# Side-chain replacements in a nanobody against a MerR family regulator

The target was a MerR family transcriptional regulator from Bacillales.

Target sequence: MKGTITINQLARIFDISHHQIRYYEEKGLLFPSYVDKNKYRKYALKEIYQLAQILMLRNLNISINQIKDI

Starting nanobody, numbered sequentially along the chain: QVQLVESGGGVVQTGDSLMLSCTVSGHIFSDSIFGWFRQTPRKQREFVAAIKYDGSFVIYGNSVKGRFTVSRDNAKNMVYLRMNSLKPEDTAVYFCAVYTLRPLGLLSFQIEVYWGQGTQVTVSS

The two are predicted to dock like this:
């Protein structure tokens, strides 16, 4: 799958911890594009924009539950 | 450079309606989120409402849900806040803001925030 990145690369784009990305996945706000045979989570451009949206909303003090209702 | 200017504030009575406008100038990407916030002198800035540029969602703060409606007109570069059933506790300076995702290069992005200067709304009992 060309054009995908790992969780650590995704975290680096926004200068956040990969633990924060996993937290959003656990809450159902974000999903990897796929998980490869080596169990690495892969994210495409769509997921990058989805994470950016989550971070914007959190900075606006929008709760996780409100973001889920989007 | 993005600039935001609020208008439509004023003095109204309890139970009245009022429409605030936010004029947006500069380039806005379709992944942007517009927000309305309010502030009183003795409290921290409170989230009021947000709307996605492409219209895919709106969000309201609990204190205004059911009374306020946020909308946008992208052709006119305008964001609106219609405030119904106003109460004295809605008295505040109202600010509009935009969060936008700026591409910087291949897989390089920056979230940017721009704020207006605010418009006063005063609700008399």
């Amino acid at each position: 799958m060309k054009g995908t990145i790992t969780i650590n690369q995704l975290a680096r784009i926004f200068d956040i911890s990969h633990h924060q990305i996993r937290y959003y996945e656990e809450k159902g706000l974000l999903f990897p594009s796929y998980v490869d045979k080596n169990k690495y989570r892969k994210y495409a451009l769509k997921e990058i924009y989805q994470l950016a949206q989550i971070l914007m909303l959190r900075n606006l003090n929008i709760s996780i539950n409100q973001i889920k209702d989007i | 450079q993005v600039q935001l200017v609020e208008s439509g504030g004023g003095v109204v009575q309890t139970g009245d309606s009022l429409m605030l406008s936010c004029t947006v100038s500069g380039h806005i990407f379709s992944d942007s989120i517009f927000g309305w916030f309010r502030q009183t002198p003795r409290k921290q800035r409170e989230f009021v409402a947000a709307i996605k540029y492409d219209g895919s969602f709106v969000i309201y703060g609990n204190s205004v849900k059911g009374r306020f409606t946020v909308s946008r007109d992208n052709a006119k570069n305008m964001v609106y806040l219609r405030m119904n059933s106003l109460k004295p506790e809605d008295t505040a300076v109202y600010f509009c803001a935009v969060y936008t995702l700026r591409p910087l290069g291949l897989l390089s992005f920056q979230i940017e925030v721009y704020w207006g200067q605010g418009t006063q709304v005063t609700v008399s009992s």

All structures and binding effects described here were predicted by computation, and none was measured experimentally.

Round 1. The binder replacement p.Ile33Gly gave a far poorer predicted binder than the starting design. In CDR1, Ile33 had rested against target Met56 and Leu57, and with glycine no reliable complex was obtained. Removing the side chain probably cost hydrophobic contact and may have loosened the loop.

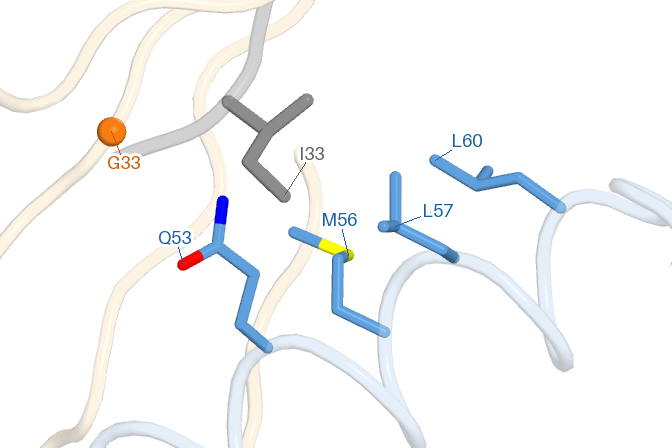
Binder p.Ile33Gly is shown with the old side chain in gray, the new residue in orange and target Gln53, Met56, Leu57 and Leu60 in blue. Dashes in these pictures mark polar contacts in a single prediction; some don't hold up in repeat predictions, and the text doesn't count them.

Round 2. Together, p.Phe57Tyr, p.Tyr99Phe and p.Thr100Ser were predicted to diminish binding sharply. Phe57 in CDR2 had contacted target Gln53, Leu57 and Ile70. In CDR3, Tyr99 had met target Met56, Asn59 and Leu60, hydrogen bonding to Asn59, while Thr100 had grazed Met56. The variant could not be placed reliably, and no single replacement could be blamed.

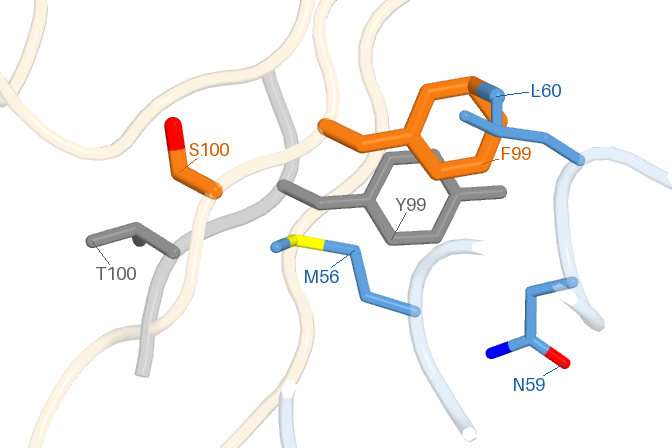
Binder p.Tyr99Phe and p.Thr100Ser appear beside target Met56, Asn59 and Leu60.

Round 3. Combining p.Phe57Ile, p.Tyr99Thr and p.Ile111Met produced a poorer predicted binder. Two aromatic rings were removed, and flexible methionine succeeded CDR3 Ile111, which had nestled among target Phe14, Ala52, Leu55 and Met56. The new binding arrangement was uncertain, and the three effects could not be separated.

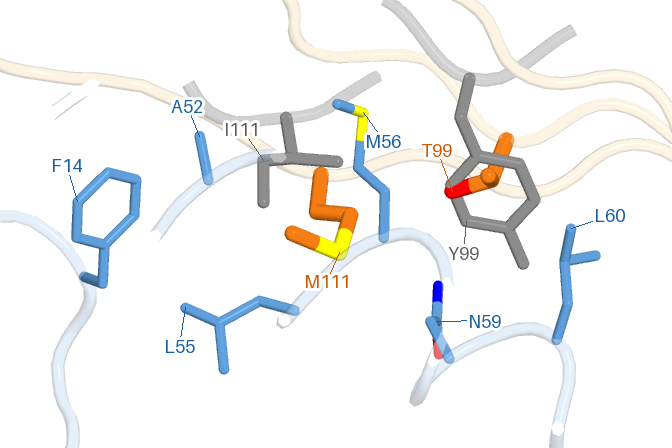
Binder p.Ile111Met and p.Tyr99Thr are drawn with target Phe14, Ala52, Leu55, Met56, Asn59 and Leu60.

Round 4. In CDR3, p.Leu101Ile was predicted to diminish binding. Both side chains touched target Tyr49 and Ala52, so the contacts did not explain the loss. Isoleucine branches closer to the backbone and may have fitted less comfortably.

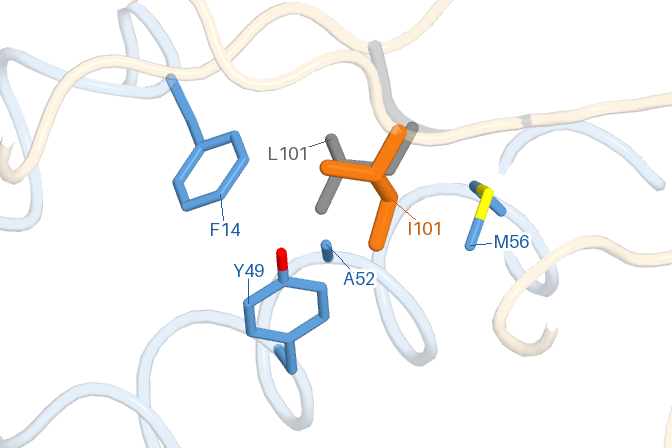
Binder p.Leu101Ile is shown near target Phe14, Tyr49, Ala52 and Met56.

Round 5. A far poorer predicted binder resulted from p.Phe57Val. No dependable complex emerged, suggesting that valine, although hydrophobic, was too small to span target Gln53, Leu57 and Ile70 as the phenyl ring had.

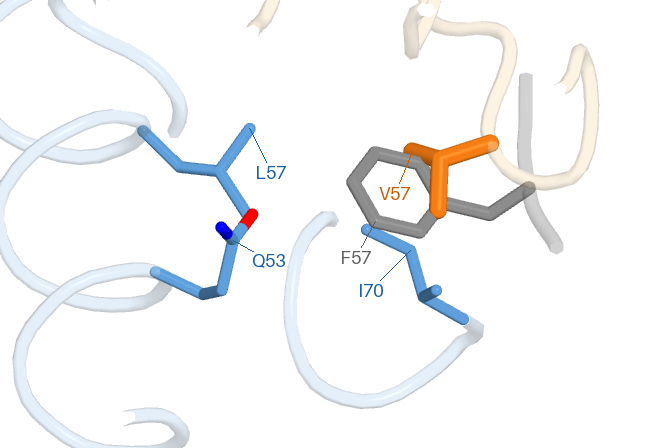
Binder p.Phe57Val appears with target Gln53, Leu57 and Ile70.

Round 6. Predicted binding was essentially unchanged by p.Leu107Ile. This CDR3 residue moved from target Ile48 to Ile5, and binder Phe109 gained contact with target Ile13. One hydrophobic partner apparently compensated for another, and the replacement was not kept.

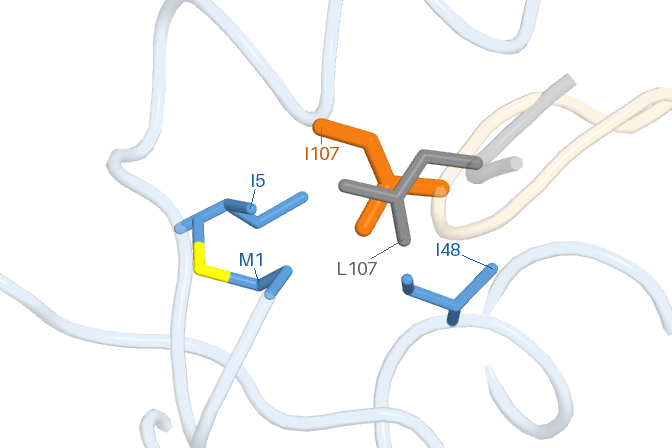
Binder p.Leu107Ile is drawn alongside target Met1, Ile5 and Ile48.

Round 7. The replacement p.Phe57Asn was predicted to diminish binding greatly. The nanobody could no longer be positioned with confidence. A short polar amide was probably a poor substitute for the ring that had covered nonpolar target Leu57 and Ile70.

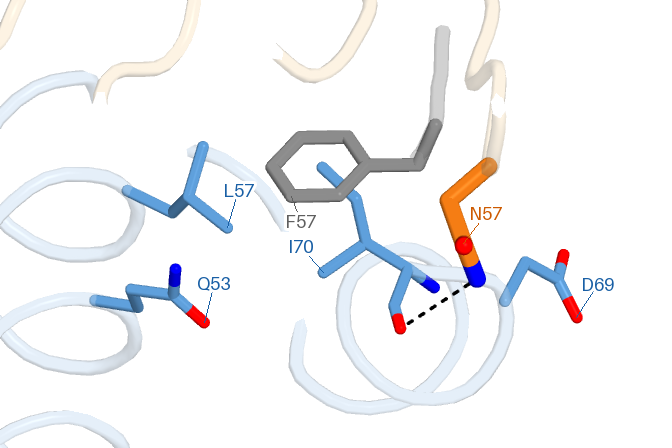
Binder p.Phe57Asn is shown with target Gln53, Leu57, Asp69 and Ile70.

Round 8. With p.Phe109Leu, the nanobody was a better predicted binder and became the current lead. In CDR3, Phe109 had contacted target Leu45, Ile48 and Tyr49; leucine kept the latter two and exchanged Leu45 for Phe14. Binder Leu107 also reached target Ile5. The smaller side chain may have let the loop settle more closely on this hydrophobic surface.

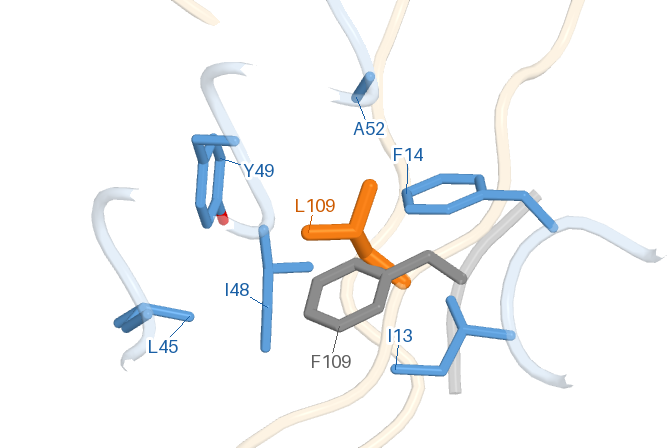
Binder p.Phe109Leu appears among target Ile13, Phe14, Leu45, Ile48, Tyr49 and Ala52.

Round 9. Relative to the current lead, p.Leu109Ile left predicted binding about the same. Isoleucine met the same target residues, Phe14, Ile48 and Tyr49, suggesting that the site accepted either branching pattern. Leucine was retained.

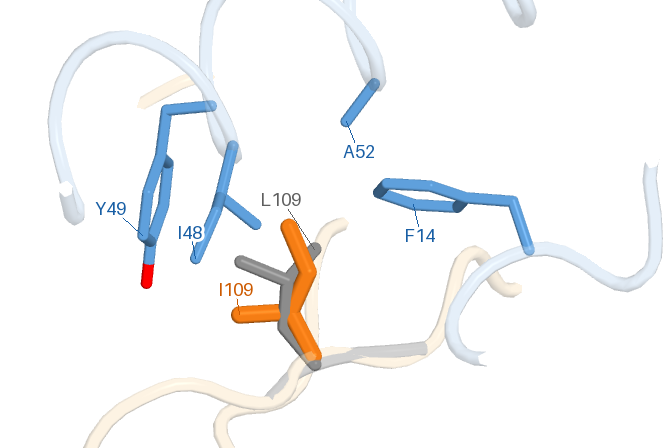
Binder p.Leu109Ile is drawn with target Phe14, Ile48, Tyr49 and Ala52.

Round 10. In CDR1, p.Asp31Thr yielded a much poorer predicted binder. Both residues touched target Tyr49, but contacts shifted in CDR3. Binder Leu109 gained packing and a backbone hydrogen bond with target Ile13, while binder Leu107 lost target Gly3, Thr4 and Ile5. In this sequence background, the losses may have outweighed the gains.

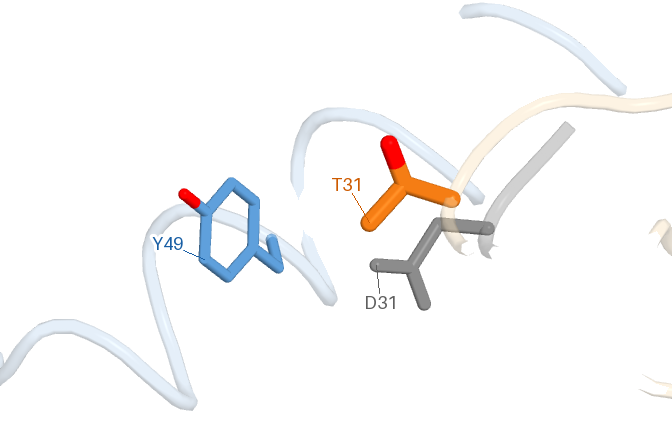
Binder p.Asp31Thr is shown beside target Tyr49.

Round 11. Little changed in predicted binding with p.Leu106Met, which was not adopted. Either CDR3 side chain only brushed target Leu45, consistent with a peripheral position. Binder Leu107 lost target Thr4 at no evident cost.

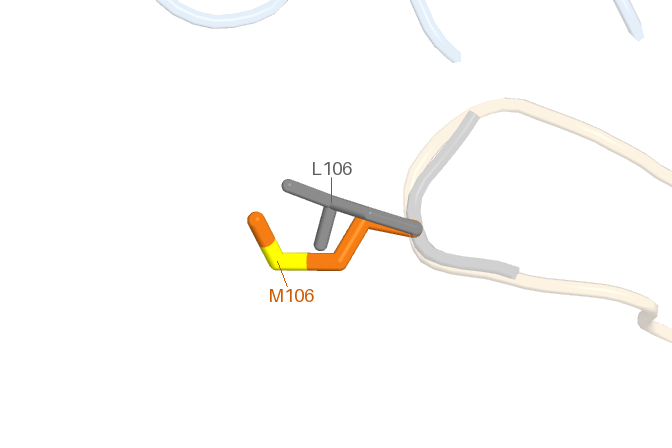
Binder p.Leu106Met is shown with no target residue near enough to draw.

Round 12. Introducing p.Pro103Gly was predicted to diminish binding substantially. Proline had skimmed target Tyr49, whereas glycine made no persistent contact. Binder Asp31 lost target Tyr49, binder Leu107 traded target Gly3 and Thr4 for Ile13, and binder Leu106 gained target Leu45. These scattered shifts suggested that the rigid proline had helped shape CDR3.

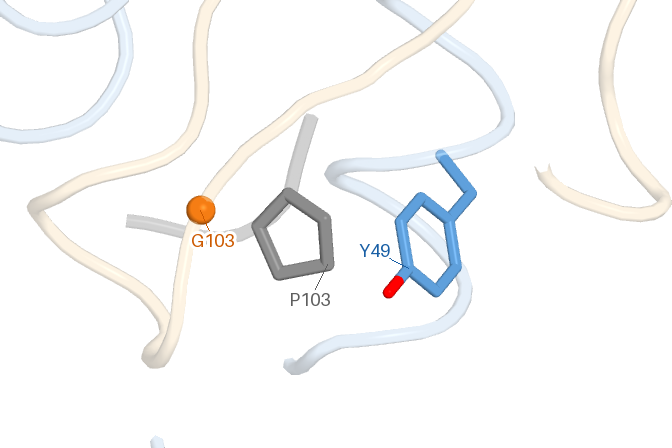
Binder p.Pro103Gly appears near target Tyr49.

Round 13. Jointly, p.Asp31Thr, p.Tyr99Ala and p.Leu104Gly were predicted to boost binding, and all three entered the current lead. Thr31 still met target Tyr49, Ala99 kept target Met56 and Leu60 but gave up Asn59 and its hydrogen bond, and position 104 had no stable target contact before or after. Binder Leu109 gained packing and a backbone-to-backbone hydrogen bond with target Ile13. Binder Phe47 exchanged target Leu60 for Gln66, while binder Ile59 and Leu101 lost target Ile62 and Met56, respectively.

Because p.Asp31Thr alone had been unfavorable despite the same new bond, its effect appeared to depend on context. The smaller residues may have let CDR3 adjust, but no replacement could be credited individually.

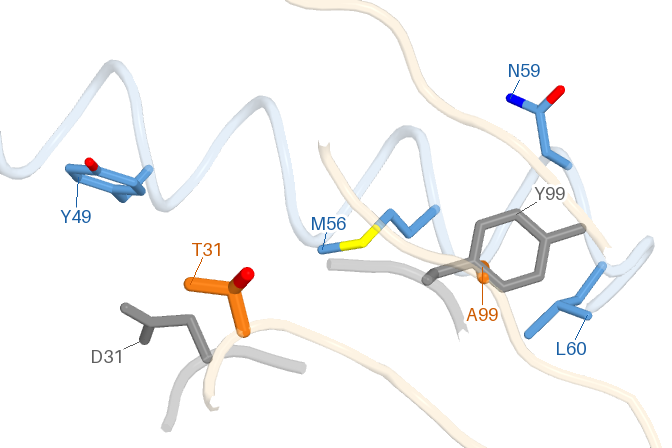
Binder p.Tyr99Ala and p.Asp31Thr are drawn with target Tyr49, Met56, Asn59 and Leu60.

Round 14. The p.Ala97Val variant was a far poorer predicted binder than the current lead. At the base of CDR3, valine turned a marginal contact with target Leu60 into a fuller one, but binder Val113 lost target Asn59. The extra bulk may have displaced neighboring parts of the interface.

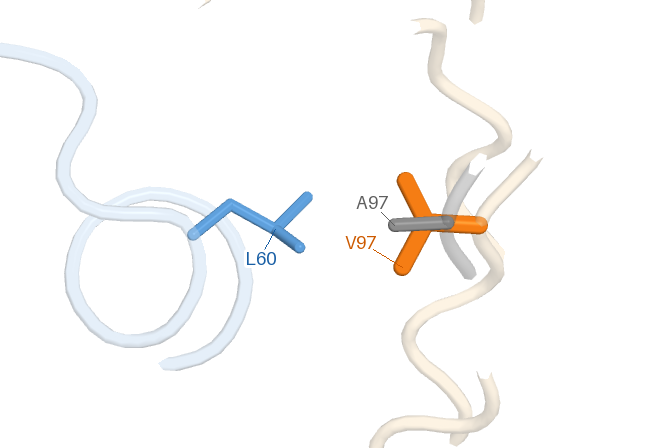
Binder p.Ala97Val is shown next to target Leu60.

Round 15. On its own, p.Phe57Tyr was predicted to diminish binding severely. Tyrosine kept target Gln53 and Ile70 but lost target Leu57. Accommodating the polar hydroxyl probably shifted the ring away from that nonpolar side chain.

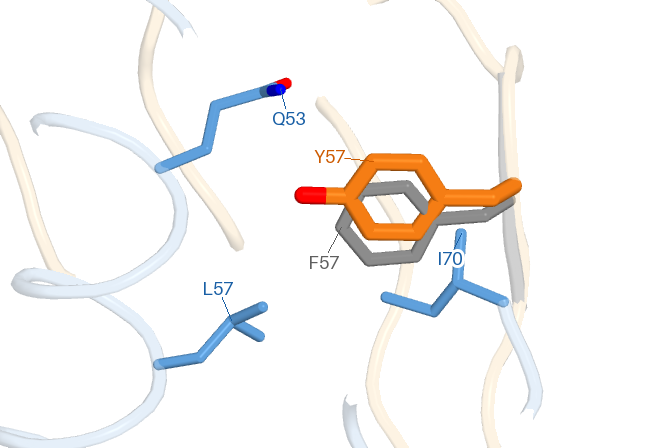
Binder p.Phe57Tyr appears beside target Gln53, Leu57 and Ile70.

Round 16. A better predicted binder came from p.Thr100Ile, which was carried into the current lead. Both residues made only glancing contact with target Met56, leaving the gain unexplained by contacts. Isoleucine may have improved packing within the nanobody itself.

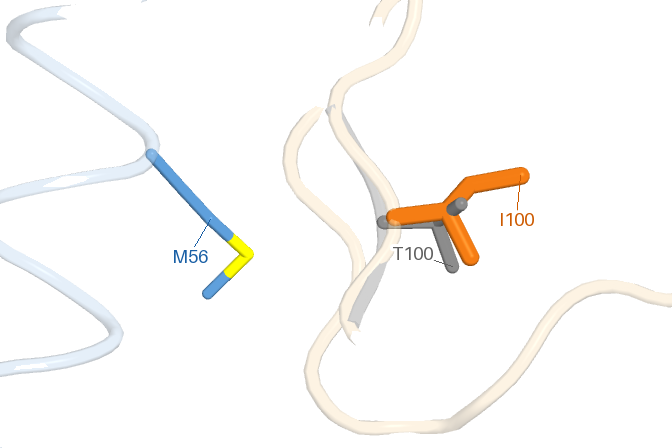
Binder p.Thr100Ile is drawn near target Met56.

Round 17. Applied together, p.Ala99Trp, p.Leu109Tyr and p.Ile111Pro made a far poorer predicted binder. Ala99 had contacted target Met56 and Leu60, Leu109 target Ile13 and Phe14, and Ile111 target Leu55, Met56 and Asn59. No trustworthy complex was obtained. Crowding by the rings or backbone restriction by proline could each have contributed.

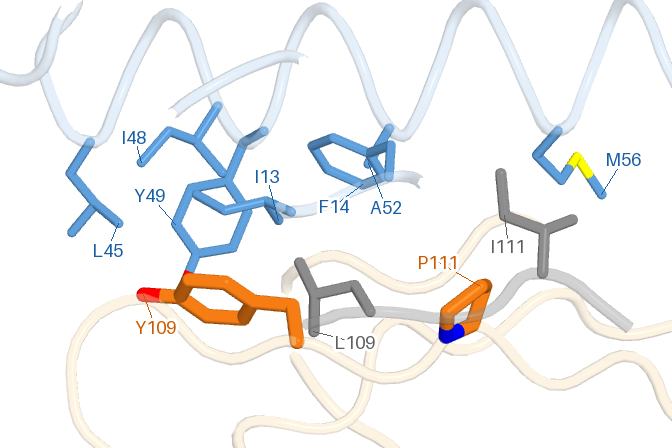
Binder p.Leu109Tyr and p.Ile111Pro appear with target Ile13, Phe14, Leu45, Ile48, Tyr49, Ala52 and Met56.

Round 18. The combination of p.Ile100Thr, p.Leu109Phe and p.Ile111Pro was predicted to diminish binding greatly. It reversed two earlier gains and removed the isoleucine that had lain against target Leu55, Met56 and Asn59. The binding geometry was unresolved, as was each replacement's share of the loss.

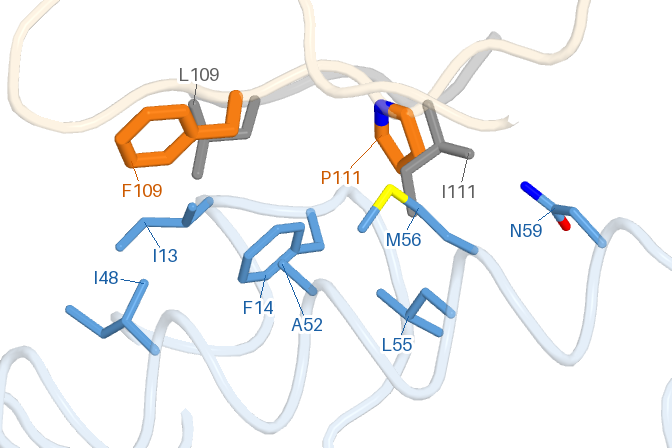
Binder p.Ile111Pro and p.Leu109Phe are shown with target Ile13, Phe14, Ile48, Ala52, Leu55, Met56 and Asn59.

Round 19. Alone, p.Ile111Pro gave a much poorer predicted binder. Proline kept target Leu55 and Met56 but lost Asn59, while binder Val113 gained target Leu60. Its short reach and constrained backbone probably suited the site badly, which may also have contributed to the two preceding results.

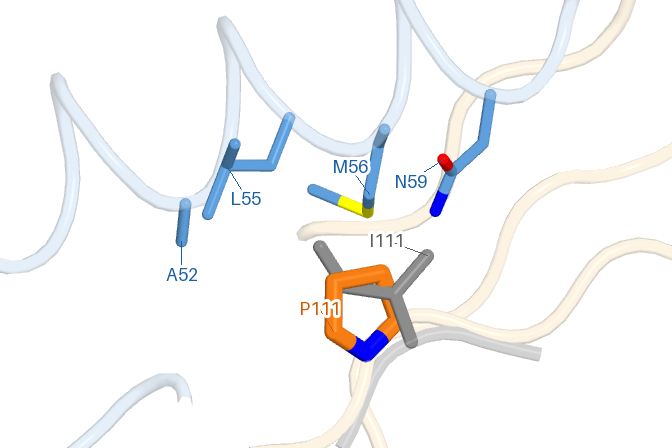
Binder p.Ile111Pro is drawn beside target Ala52, Leu55, Met56 and Asn59.

The best design overall was the lead from round 16, carrying p.Asp31Thr, p.Tyr99Ala, p.Thr100Ile, p.Leu104Gly and p.Phe109Leu. It was a far better predicted binder than the starting nanobody, and its interface was modelled with confidence.

Final sequence: QVQLVESGGGVVQTGDSLMLSCTVSGHIFSTSIFGWFRQTPRKQREFVAAIKYDGSFVIYGNSVKGRFTVSRDNAKNMVYLRMNSLKPEDTAVYFCAVAILRPGGLLSLQIEVYWGQGTQVTVSS

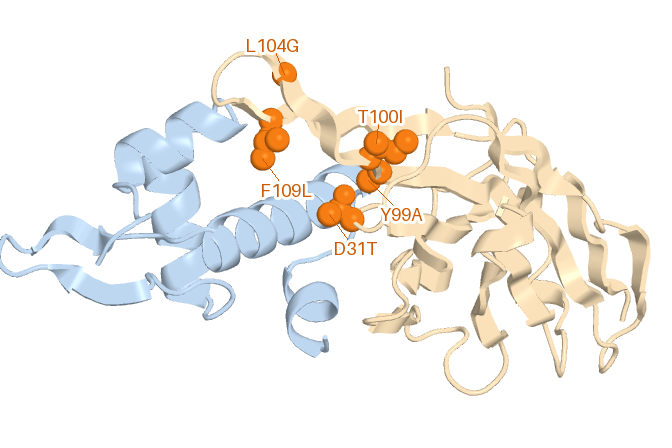
The whole final complex is shown with the target in pale blue, the binder in pale orange and side chains differing from the start as orange spheres.

The predictions favored a largely hydrophobic binder surface fitted to the target's helical stretch from Tyr49 to Leu60. Binder Ile33, Phe37, Ala99, Leu101, Ile111 and Val113 covered this stretch, with Thr31 against target Tyr49 and Lys52 hydrogen bonding to target Gln53. On one flank, binder Phe47, Phe57 and Ile59 together covered target Ile62, Gln66 and Ile70. On the other, binder Leu109 met target Ile13 and Phe14 and formed a backbone hydrogen bond to Ile13.

The preferred binder side chains were phenylalanine at 57, isoleucine at 33, 100 and 111, leucine at 101, leucine or isoleucine at 109, small alanine at 97 and rigid proline at 103. Thr31, Ala99 and Gly104 were supported only as a set, while positions 106 and 107 tolerated conservative changes. The predictions argued against smaller or more polar residues at 57, glycine at 33 or 103, isoleucine at 101, added bulk at 97 and proline at 111.